# Substitutions in a minibinder against a VRR-NUC domain

The surface this binder covers has three parts: a stretch of largely hydrophobic β-strands, a neighbouring helix, and a loop rich in charged and polar side chains. It belongs to a VRR-NUC domain-containing protein from Micrococcales, and the sequence shown may be just one domain of that protein. The binder is a 69-residue minibinder with two helices joined by a loop.

Target sequence: MSERQLQELIIDLAKRMGWLSFHDYDSRRSTPGFPDLVMVHPRQCRILWRELKSETGTTRAEQKAWISALSLVGADVDVWRPRDWVSGRIERELRGQ

Starting binder: MSEEEIKKKAKKMIKKLRKMIRELEKRQKNLEKFLRRKGVKSEKLLEKIKKFYDFAKNALREVIKKLEK

Structure prediction before any mutation:
Amino acid sequence: MSERQLQELIIDLAKRMGWLSFHDYDSRRSTPGFPDLVMVHPRQCRILWRELKSETGTTRAEQKAWISALSLVGADVDVWRPRDWVSGRIERELRGQ
Amino acid sequence: MSEEEIKKKAKKMIKKLRKMIRELEKRQKNLEKFLRRKGVKSEKLLEKIKKFYDFAKNALREVIKKLEK
Repeated sequence: MSERQLQELIIDLAKRMGWLSFHDYDSRRSTPGFPDLVMVHPRQCRILWRELKSETGTTRAEQKAWISALSLVGADVDVWRPRDWVSGRIERELRGQ
Repeated sequence: MSEEEIKKKAKKMIKKLRKMIRELEKRQKNLEKFLRRKGVKSEKLLEKIKKFYDFAKNALREVIKKLEK
């Protein structure tokens, strides 16, 4: 499963659950490792920042540093991969579980 | 590495960091615009977004300050 295919599945599920999804597709982007997918649930007042990876895509040092630092300020930031879709982890996180 | 080479490398890194800050500002503005178009007005939600991007931008600004010394 490609990163793009994973994104389409997530956005479709999230929309049915009341999430607004925002992904910056600007190819001139210069912030390596910063999470590209933002999902906002207005009723639950929740925000998820996620970096999507293919199954074999590596998490670079910049990505790990960003995720660690942003988690310290209380942001819900993480990496999602196809295995997280298959296991149901992504669905559980979208539900708040 | 000579002192001149160290200064040149630092200036190049500062340029990169400033570009990253401008990109974060652009991302924040685009996200806030998207949410306004969708009718999102929650102050708590907008404050969470501001806190997230302010932290990221300030972290980069602190690195710039260290490189300028």

Every structure and binding outcome here is computed, not measured. Each trial makes substitutions in the incumbent, the best design so far, and is compared with it. Residues named in headings belong to the binder.

## Trial 1: serine in place of Met20 and Leu24, tyrosine in place of Leu31, histidine in place of Phe34

All four sit in the first helix. Met20 grazes the target's loop and Leu24 meets the target's Phe34. Leu31 rests on the target's Phe22 and Val38, and the binder's Phe34 covers target residues Leu20, Ser21 and Phe22.

These substitutions probably leave the binder holding the target far less tightly. No reliable pose emerges, plausibly because so much of a hydrophobic face becomes more polar at once.

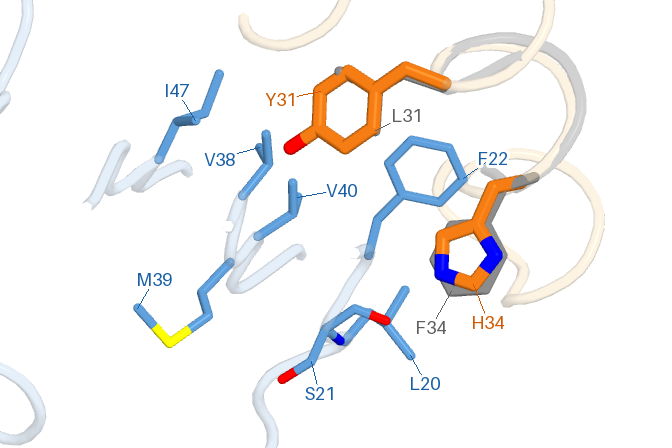
Histidine in place of Phe34 and tyrosine in place of Leu31, overlaid on the incumbent's pose near target Leu20, Phe22 and Val38, with old side chains gray, new ones orange and target residues blue. Dashes in these pictures mark polar contacts in a single prediction; the text goes by what most predictions agree on, which may be fewer bonds.

## Trial 2: isoleucine in place of Leu45, tryptophan in place of Phe52

In the second helix, Leu45 lies against the target's Val40, Pro42, Cys45 and Ile47. Phe52 touches the target's Phe34, Trp49, Leu70 and Ala75.

The short version for this pair: likely worse binding. Ile45 keeps the same partners, while Trp52 leaves the target's Phe34 and Leu70 and reaches Gly74. The larger ring may fit poorly, though β-branched isoleucine, less suited to helices than leucine, could share the blame.

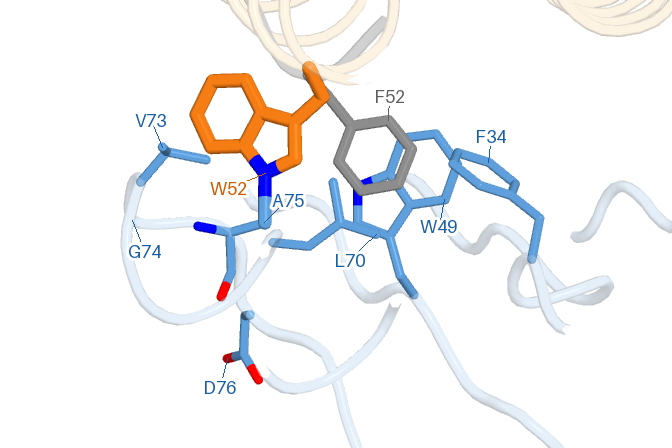
Tryptophan in place of Phe52, with target Phe34, Trp49, Leu70, Gly74 and Ala75.

## Trial 3: tyrosine in place of Leu31 and Leu60, leucine in place of Lys48, alanine in place of Phe55

Leu31 sits on the target's strands, and Lys48 hydrogen-bonds to the backbone of the target's Cys45. Along the target's helix, Phe55 covers Ala69 and Val73, and Leu60 meets Trp66.

This set is likely to be very detrimental to binding. Its placement is uncertain, but leucine cannot make lysine's side-chain hydrogen bond, and either tyrosine could crowd the interface.

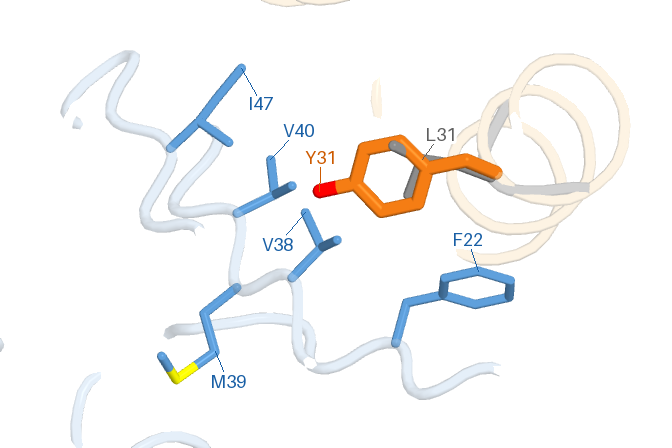
Tyrosine in place of Leu31, overlaid on the incumbent's pose near target Phe22, Val38 and Val40.

## Trial 4: phenylalanine in place of Leu24, histidine in place of Val40

Leu24 touches the target's Phe34. The binder's Val40, in the connecting loop, touches the target's Pro42.

With these two, the binder likely ranks far below the incumbent. Phe24 adds the target's Trp66 and His40 adds its Leu20, while the binder's Ala56 loses the target's Phe34. These mostly added contacts do not explain so large a drop.

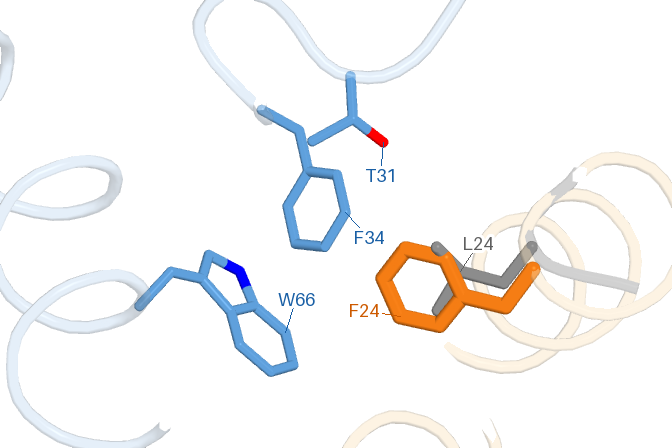
Phenylalanine in place of Leu24, with target Thr31, Phe34 and Trp66.

## Trial 5: tryptophan in place of Met20, glutamine in place of Leu24, leucine in place of Val40, valine in place of Ile49

Met20 skims the target's Ser30, Thr31 and Pro32. Leu24, Val40 and Ile49 meet the target's Phe34, Pro42 and Ile47, respectively.

Binding is probably much weaker. No dependable arrangement is found, so the cause is open: added bulk at 20, polarity at 24 and altered packing at 40 and 49 are all candidates.

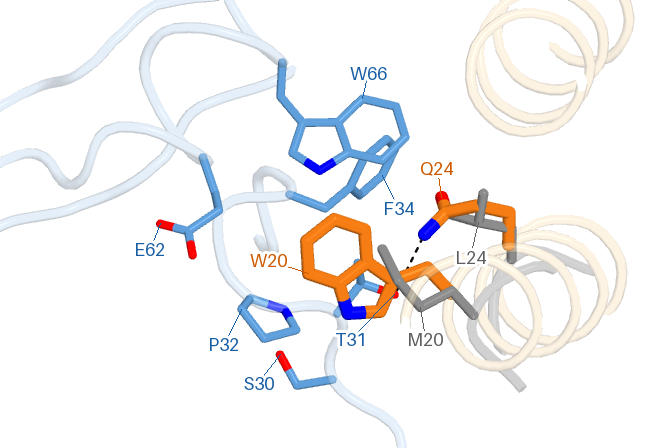
Tryptophan in place of Met20 and glutamine in place of Leu24, with target Thr31, Pro32, Phe34 and Trp66.

## Trial 6: alanine in place of Leu24, arginine in place of Lys26, asparagine in place of Ser42, lysine in place of Asn58

Leu24 rests on the target's Phe34, and Lys26 lies near a like charge, the target's Arg28. Ser42 brushes the target's Cys45, while Asn58 has no lasting partner.

In short, expect worse binding. Arg26 forms a salt bridge with the target's Asp24, and Asn42 hydrogen-bonds to the backbone of its Pro42. Ala24 still touches the target's Phe34, but its smaller surface may cost more than these polar links return.

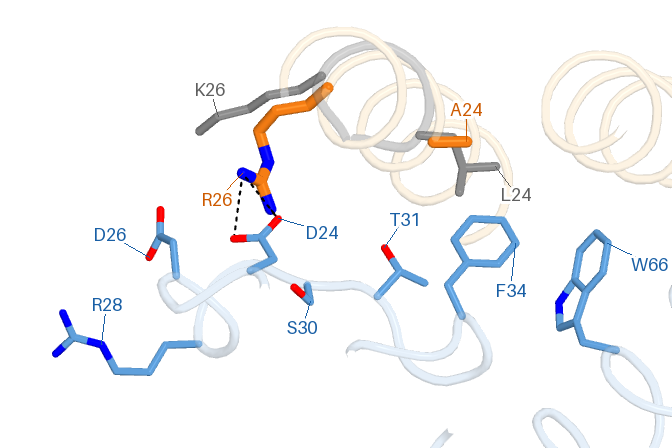
Alanine in place of Leu24 and arginine in place of Lys26, with target Asp24, Arg28 and Phe34.

## Trial 7: arginine in place of Lys26, serine in place of Lys38

Lys26 faces the target's charged loop. Lys38, late in the first helix, leans on the target's Leu20.

The pair is likely detrimental to binding. Arg26 pairs with the target's Asp24 and Asp26, and Ser38 still reaches its Leu20. Lysine's long hydrocarbon stem may cover that leucine better than serine can, and exposed salt bridges often contribute little.

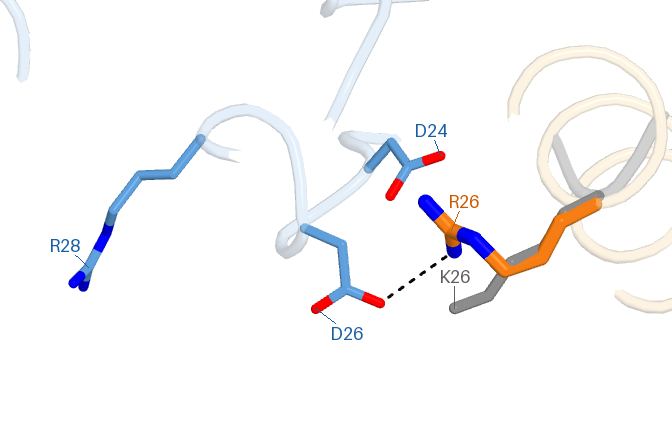
Arginine in place of Lys26, with target Asp24, Asp26 and Arg28.

## Trial 8: leucine in place of Glu23, valine in place of Leu35

In the first helix, Glu23 sits near the similarly charged Asp24 of the target, and Leu35 touches the target's Val40.

This variant likely ranks below the incumbent. Leu23 removes the charge pairing and meets the target's Ser30. Val35 keeps its partner, but the binder's Lys48 loses the target's Ile47. Shortening position 35 may loosen packing over the strands.

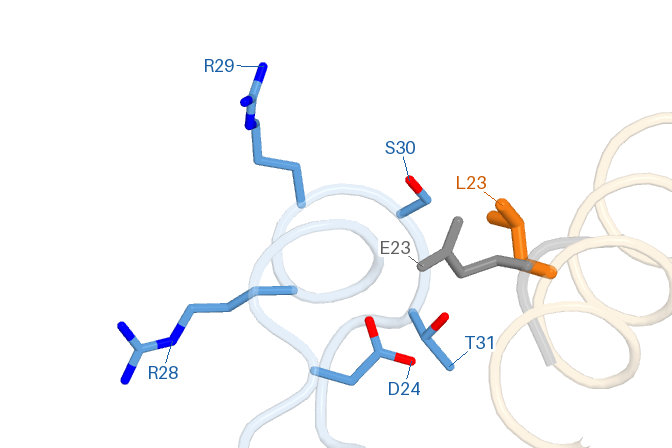
Leucine in place of Glu23, with target Asp24, Arg29, Ser30 and Thr31.

## Trial 9: phenylalanine in place of Lys19, tyrosine in place of Leu45, valine in place of Phe52 and Tyr53

Lys19 touches the target's Ser30, and Leu45 nestles among strand-side residues including the target's Val40 and Ile47. Phe52 and Tyr53 both meet the target's Phe34.

The binder probably holds far less tightly, and it finds no convincing position. Shrinking two adjacent aromatics could leave a gap, while tyrosine may overfill the site at 45.

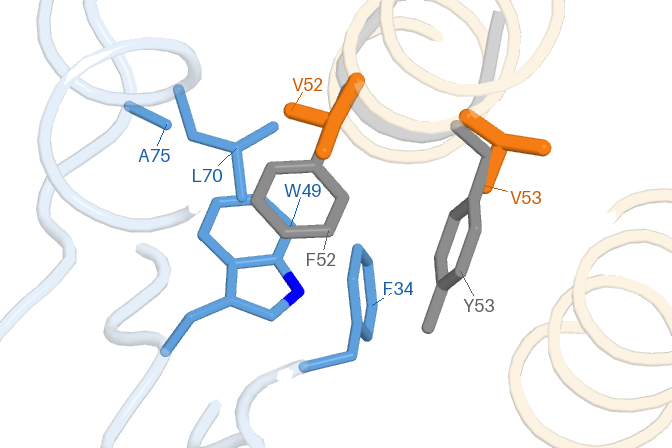
Valine in place of Phe52 and Tyr53, overlaid on the incumbent's pose near target Phe34, Trp49 and Leu70.

## Trial 10: tyrosine in place of Leu35, methionine in place of Leu45

These leucines, one from each helix, converge on the target's Val40.

The short version: likely much worse binding, with no trustworthy pose. Both replacements can pack against nonpolar surfaces, so this patch may depend on shape as well as hydrophobicity.

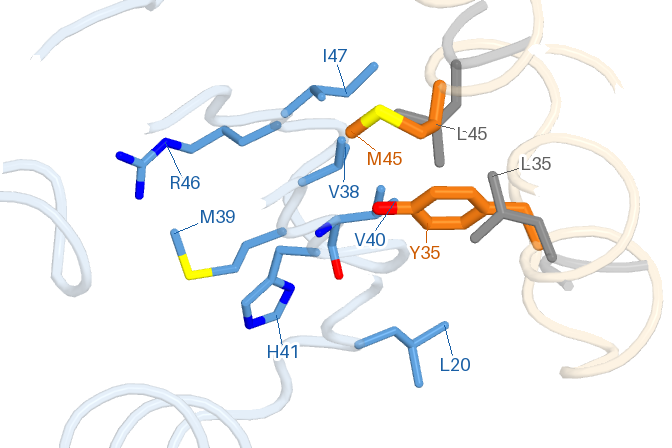
Methionine in place of Leu45 and tyrosine in place of Leu35, overlaid on the incumbent's pose near target Leu20, Val40 and Ile47.

## Trial 11: alanine in place of Glu23, phenylalanine in place of Leu24

Glu23 neighbours the target's Asp24, and Leu24 lies on the target's Phe34.

The combination is likely neutral for binding. Ala23 touches the target's Ser30, and Phe24 spreads over its Thr31, Phe34 and Trp66. Losses at the binder's Lys48 and Ala56 may offset these gains. Since Phe24 also appears in trial 4, either histidine at 40 drives that decline or alanine at 23 compensates here.

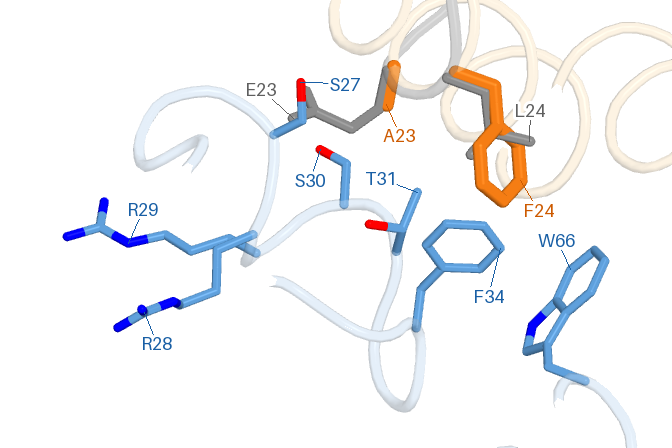
Phenylalanine in place of Leu24 and alanine in place of Glu23, with target Ser30, Thr31, Phe34 and Trp66.

## Trial 12: isoleucine in place of Asn30 and Phe55, serine in place of Phe34, leucine in place of Ala56

Asn30 only skirts the target's Phe22 and Asp24, whereas the binder's Phe34 lies across a strand. Phe55 covers the target's Ala69 and Val73, and Ala56 fits against the target's Phe34 and Trp66.

The binder likely falls far below the incumbent, and its docking is unresolved. As in trial 1, the phenyl ring at 34 is gone; leucine may also be too large for position 56.

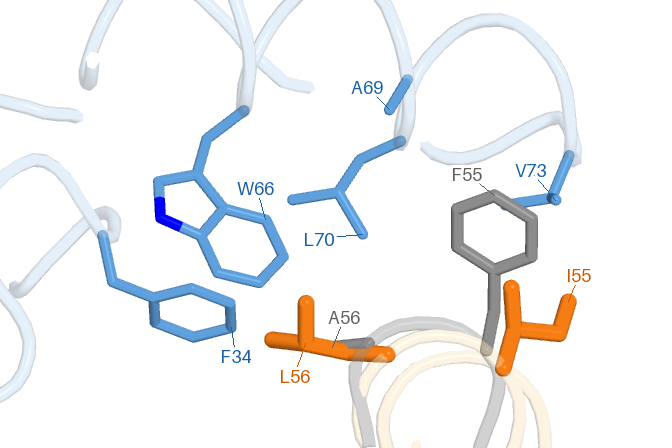
Leucine in place of Ala56 and isoleucine in place of Phe55, overlaid on the incumbent's pose near target Phe34, Trp66 and Val73.

## Trial 13: arginine in place of Lys26, methionine in place of Leu31, isoleucine in place of Phe52, glutamine in place of Lys69

Lys26 is near the target's Arg28, Leu31 is on its Phe22 and Val38, and Phe52 is among its Phe34, Trp49, Leu70 and Ala75. Lys69, the binder's C-terminal residue, makes no stable contact.

These substitutions probably make binding tighter, and all four enter the incumbent. Met31 keeps leucine's partners, and Ile52 retains the target's Trp49 and Ala75. Arg26 lies near the target's Arg29, and Gln69 stays free. The binder's Met20 gains a backbone hydrogen bond with the target's Thr31, although the binder's Arg27 loses a salt bridge to the target's Asp36.

Flexible methionine and compact isoleucine may let the helices settle better, but no substitution can be credited alone.

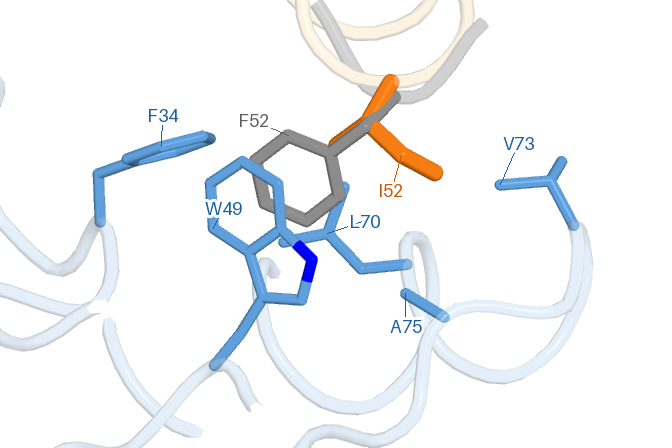
Isoleucine in place of Phe52, with target Phe34, Trp49, Leu70 and Ala75.

## Trial 14: isoleucine in place of Leu45, alanine in place of Phe55

Leu45 still meets the target's Val40, Pro42, Cys45 and Ile47. Phe55 now spans the target's Ala69, Leu70 and Val73.

In brief, binding is likely far worse. Ile45 loses the target's Ile47, and Ala55 keeps only its Val73. Thinning two separate patches with nothing gained elsewhere is a plausible cause.

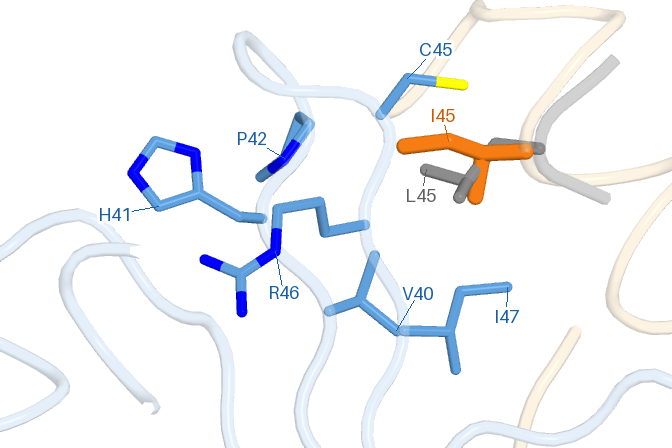
Isoleucine in place of Leu45, with target Val40, Pro42, Cys45 and Ile47.

## Trial 15: tryptophan in place of Leu24, lysine in place of Arg26, isoleucine in place of Phe55 and Ala56

Leu24 touches the target's Thr31 and Phe34, and Arg26 is near its Arg29. Phe55 lies along the target's helix, with Ala56 against the target's Phe34 and Trp66.

This set is likely to harm binding severely. Trp24 reaches the target's Trp66, Lys26 has no regular partner, Ile55 keeps only the target's Val73, and Ile56 moves to its Leu70. The binder's Met20 loses its hydrogen bond, suggesting that bulk at 24 and 56 pushes the binder out of place.

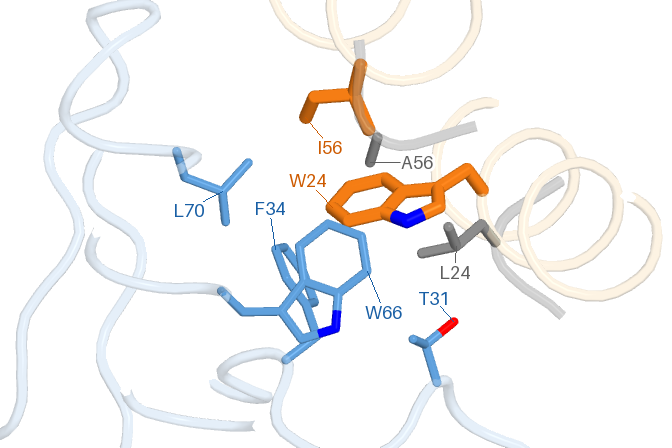
Tryptophan in place of Leu24 and isoleucine in place of Ala56, with target Phe34, Trp66 and Leu70.

## Trial 16: glutamine in place of Glu23, valine in place of Leu35 and Lys38, isoleucine in place of Leu45

Glu23 now touches the target's Arg29. Leu35 and Leu45 flank the target's Val40, and Lys38 covers its Leu20.

The variant likely ranks far below the incumbent. Gln23 hydrogen-bonds to the target's Asp24, Arg29 and Thr31, and Val38 keeps its partner. However, Val35 hardly reaches the target, Ile45 trades the target's Pro42 for Arg46, and the binder's Phe34 leaves the target's Leu20. Poorer strand packing seems to outweigh the new hydrogen bonds.

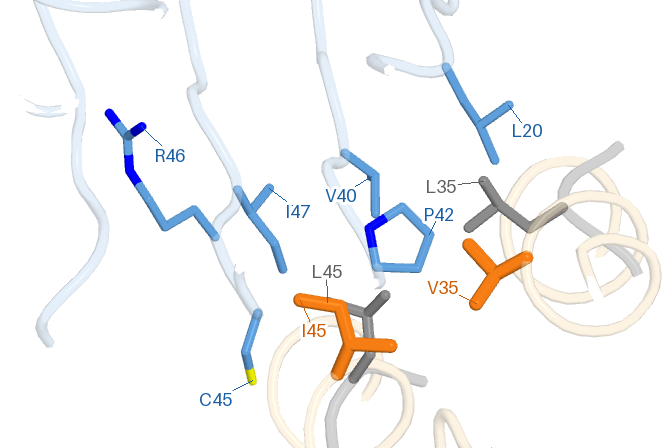
Isoleucine in place of Leu45 and valine in place of Leu35, with target Leu20, Val40, Pro42 and Ile47.

## Trial 17: histidine in place of Met20, lysine in place of Glu23 and Leu24, glutamate in place of Lys38

Met20, Glu23 and Leu24 line the target's loop, touching Arg29, Thr31, Pro32 and Phe34 between them. Lys38 rests on the target's Leu20.

Binding is probably less tight. His20 hydrogen-bonds to the backbone of the target's Ser30, which Lys23 also touches. Lys24 lies against the target's Phe34 and Trp66, and Glu38 against its Leu20. Contact persists, but placing these charges beside nonpolar groups may cost them favorable interactions with water.

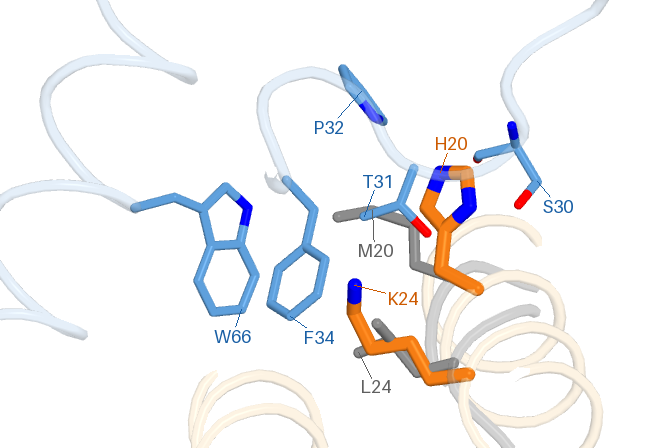
Histidine in place of Met20 and lysine in place of Leu24, with target Ser30, Thr31, Phe34 and Trp66.

## Trial 18: phenylalanine in place of Lys16, aspartate in place of Phe55

Lys16, in the first helix, has no consistent target contact. Phe55 covers the target's Ala69, Leu70 and Val73.

The short version for this pair: likely better binding, so both are carried forward. The pose shifts. Phe16 packs against the target's Thr31 and Glu62, while Asp55 touches only its Val73. The binder's Met20 moves onto the target's Ala65 and Trp66, and the binder's Lys19 takes over the backbone hydrogen bond with the target's Thr31.

Earlier variants that shrink Phe55 all have much worse predictions. Here, new packing from the first helix may make the ring dispensable, though neither substitution is tested alone.

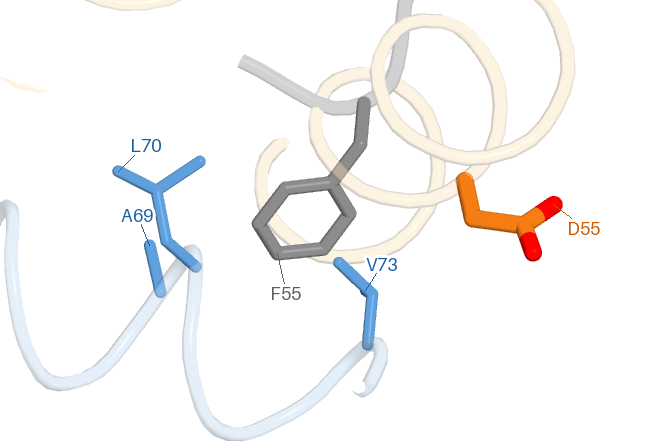
Aspartate in place of Phe55, with target Ala69, Leu70 and Val73.

## Trial 19: isoleucine in place of Glu23, aspartate in place of Ile52

In the shifted pose, Glu23 hydrogen-bonds to the target's Ser30 and Thr31 and touches its Trp66, while lying near its Asp24. Ile52 rests on the target's Trp49.

The pair is likely very detrimental to binding, and no credible pose remains. Isoleucine cannot supply glutamate's side-chain hydrogen bonds, and aspartate would press a charge against an aromatic surface. Either could account for the loss.

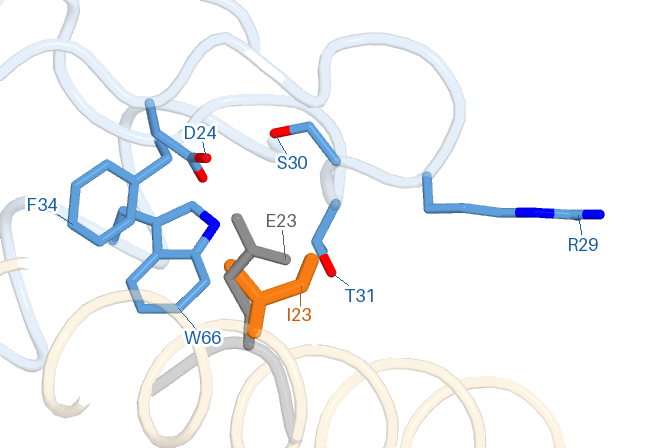
Isoleucine in place of Glu23, overlaid on the incumbent's pose near target Asp24, Ser30, Thr31 and Trp66.

## The resulting design

The best design overall comes from trial 18. It differs from the start at Phe16, Arg26, Met31, Ile52, Asp55 and Gln69. It is predicted to bind far better than the starting binder, and its interface is modelled with confidence.

Final binder: MSEEEIKKKAKKMIKFLRKMIRELERRQKNMEKFLRRKGVKSEKLLEKIKKIYDDAKNALREVIKKLEQ

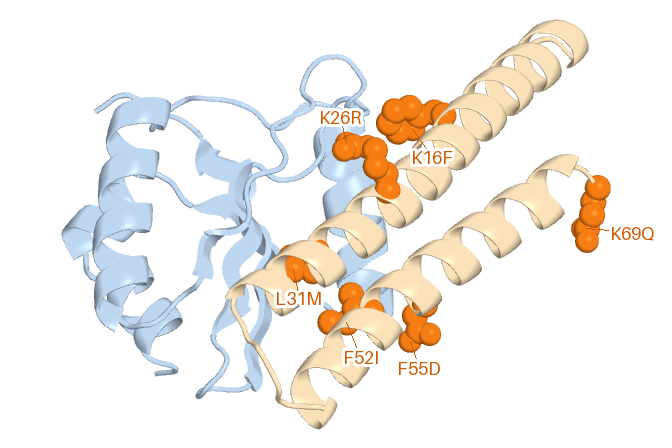
The whole final complex, with the target pale blue, the binder pale orange and side chains that differ from the start as orange spheres.

## What this target wants from a binder

On the target's strands, the predictions favor closely fitted hydrophobic side chains. The binder's Phe34 covers the target's Leu20 and Phe22, with Met31 and the stem of Lys38 alongside, while the binder's Leu35, Leu45 and Ile49 gather around the target's Val40. Every variant that replaces the binder's Phe34, Leu35, Lys38 or Leu45 is predicted to bind worse, though always with other changes present. The binder's Lys48 adds a hydrogen bond to the backbone of the target's Cys45.

Toward the target's helix, the predictions favor nonpolar binder residues of moderate size: Ile52 on the target's Trp49, and Met20 and Leu24 on its Trp66, with a small alanine kept at 56. Phenylalanine at 16 and aspartate at 55 are favored as a pair. At the target's loop, the final model uses the binder's Glu23 for hydrogen bonds to Ser30 and Thr31, and the binder's Arg26 and Arg27 for salt bridges to Asp24.

The predictions weigh against tyrosine at binder positions 31, 35 and 45, β-branched residues at 35 and 45, extra bulk at 56, and charge at 24 or 52, although each is tried only in combination. Added salt bridges and hydrogen bonds do not appear to make up for poorer hydrophobic packing.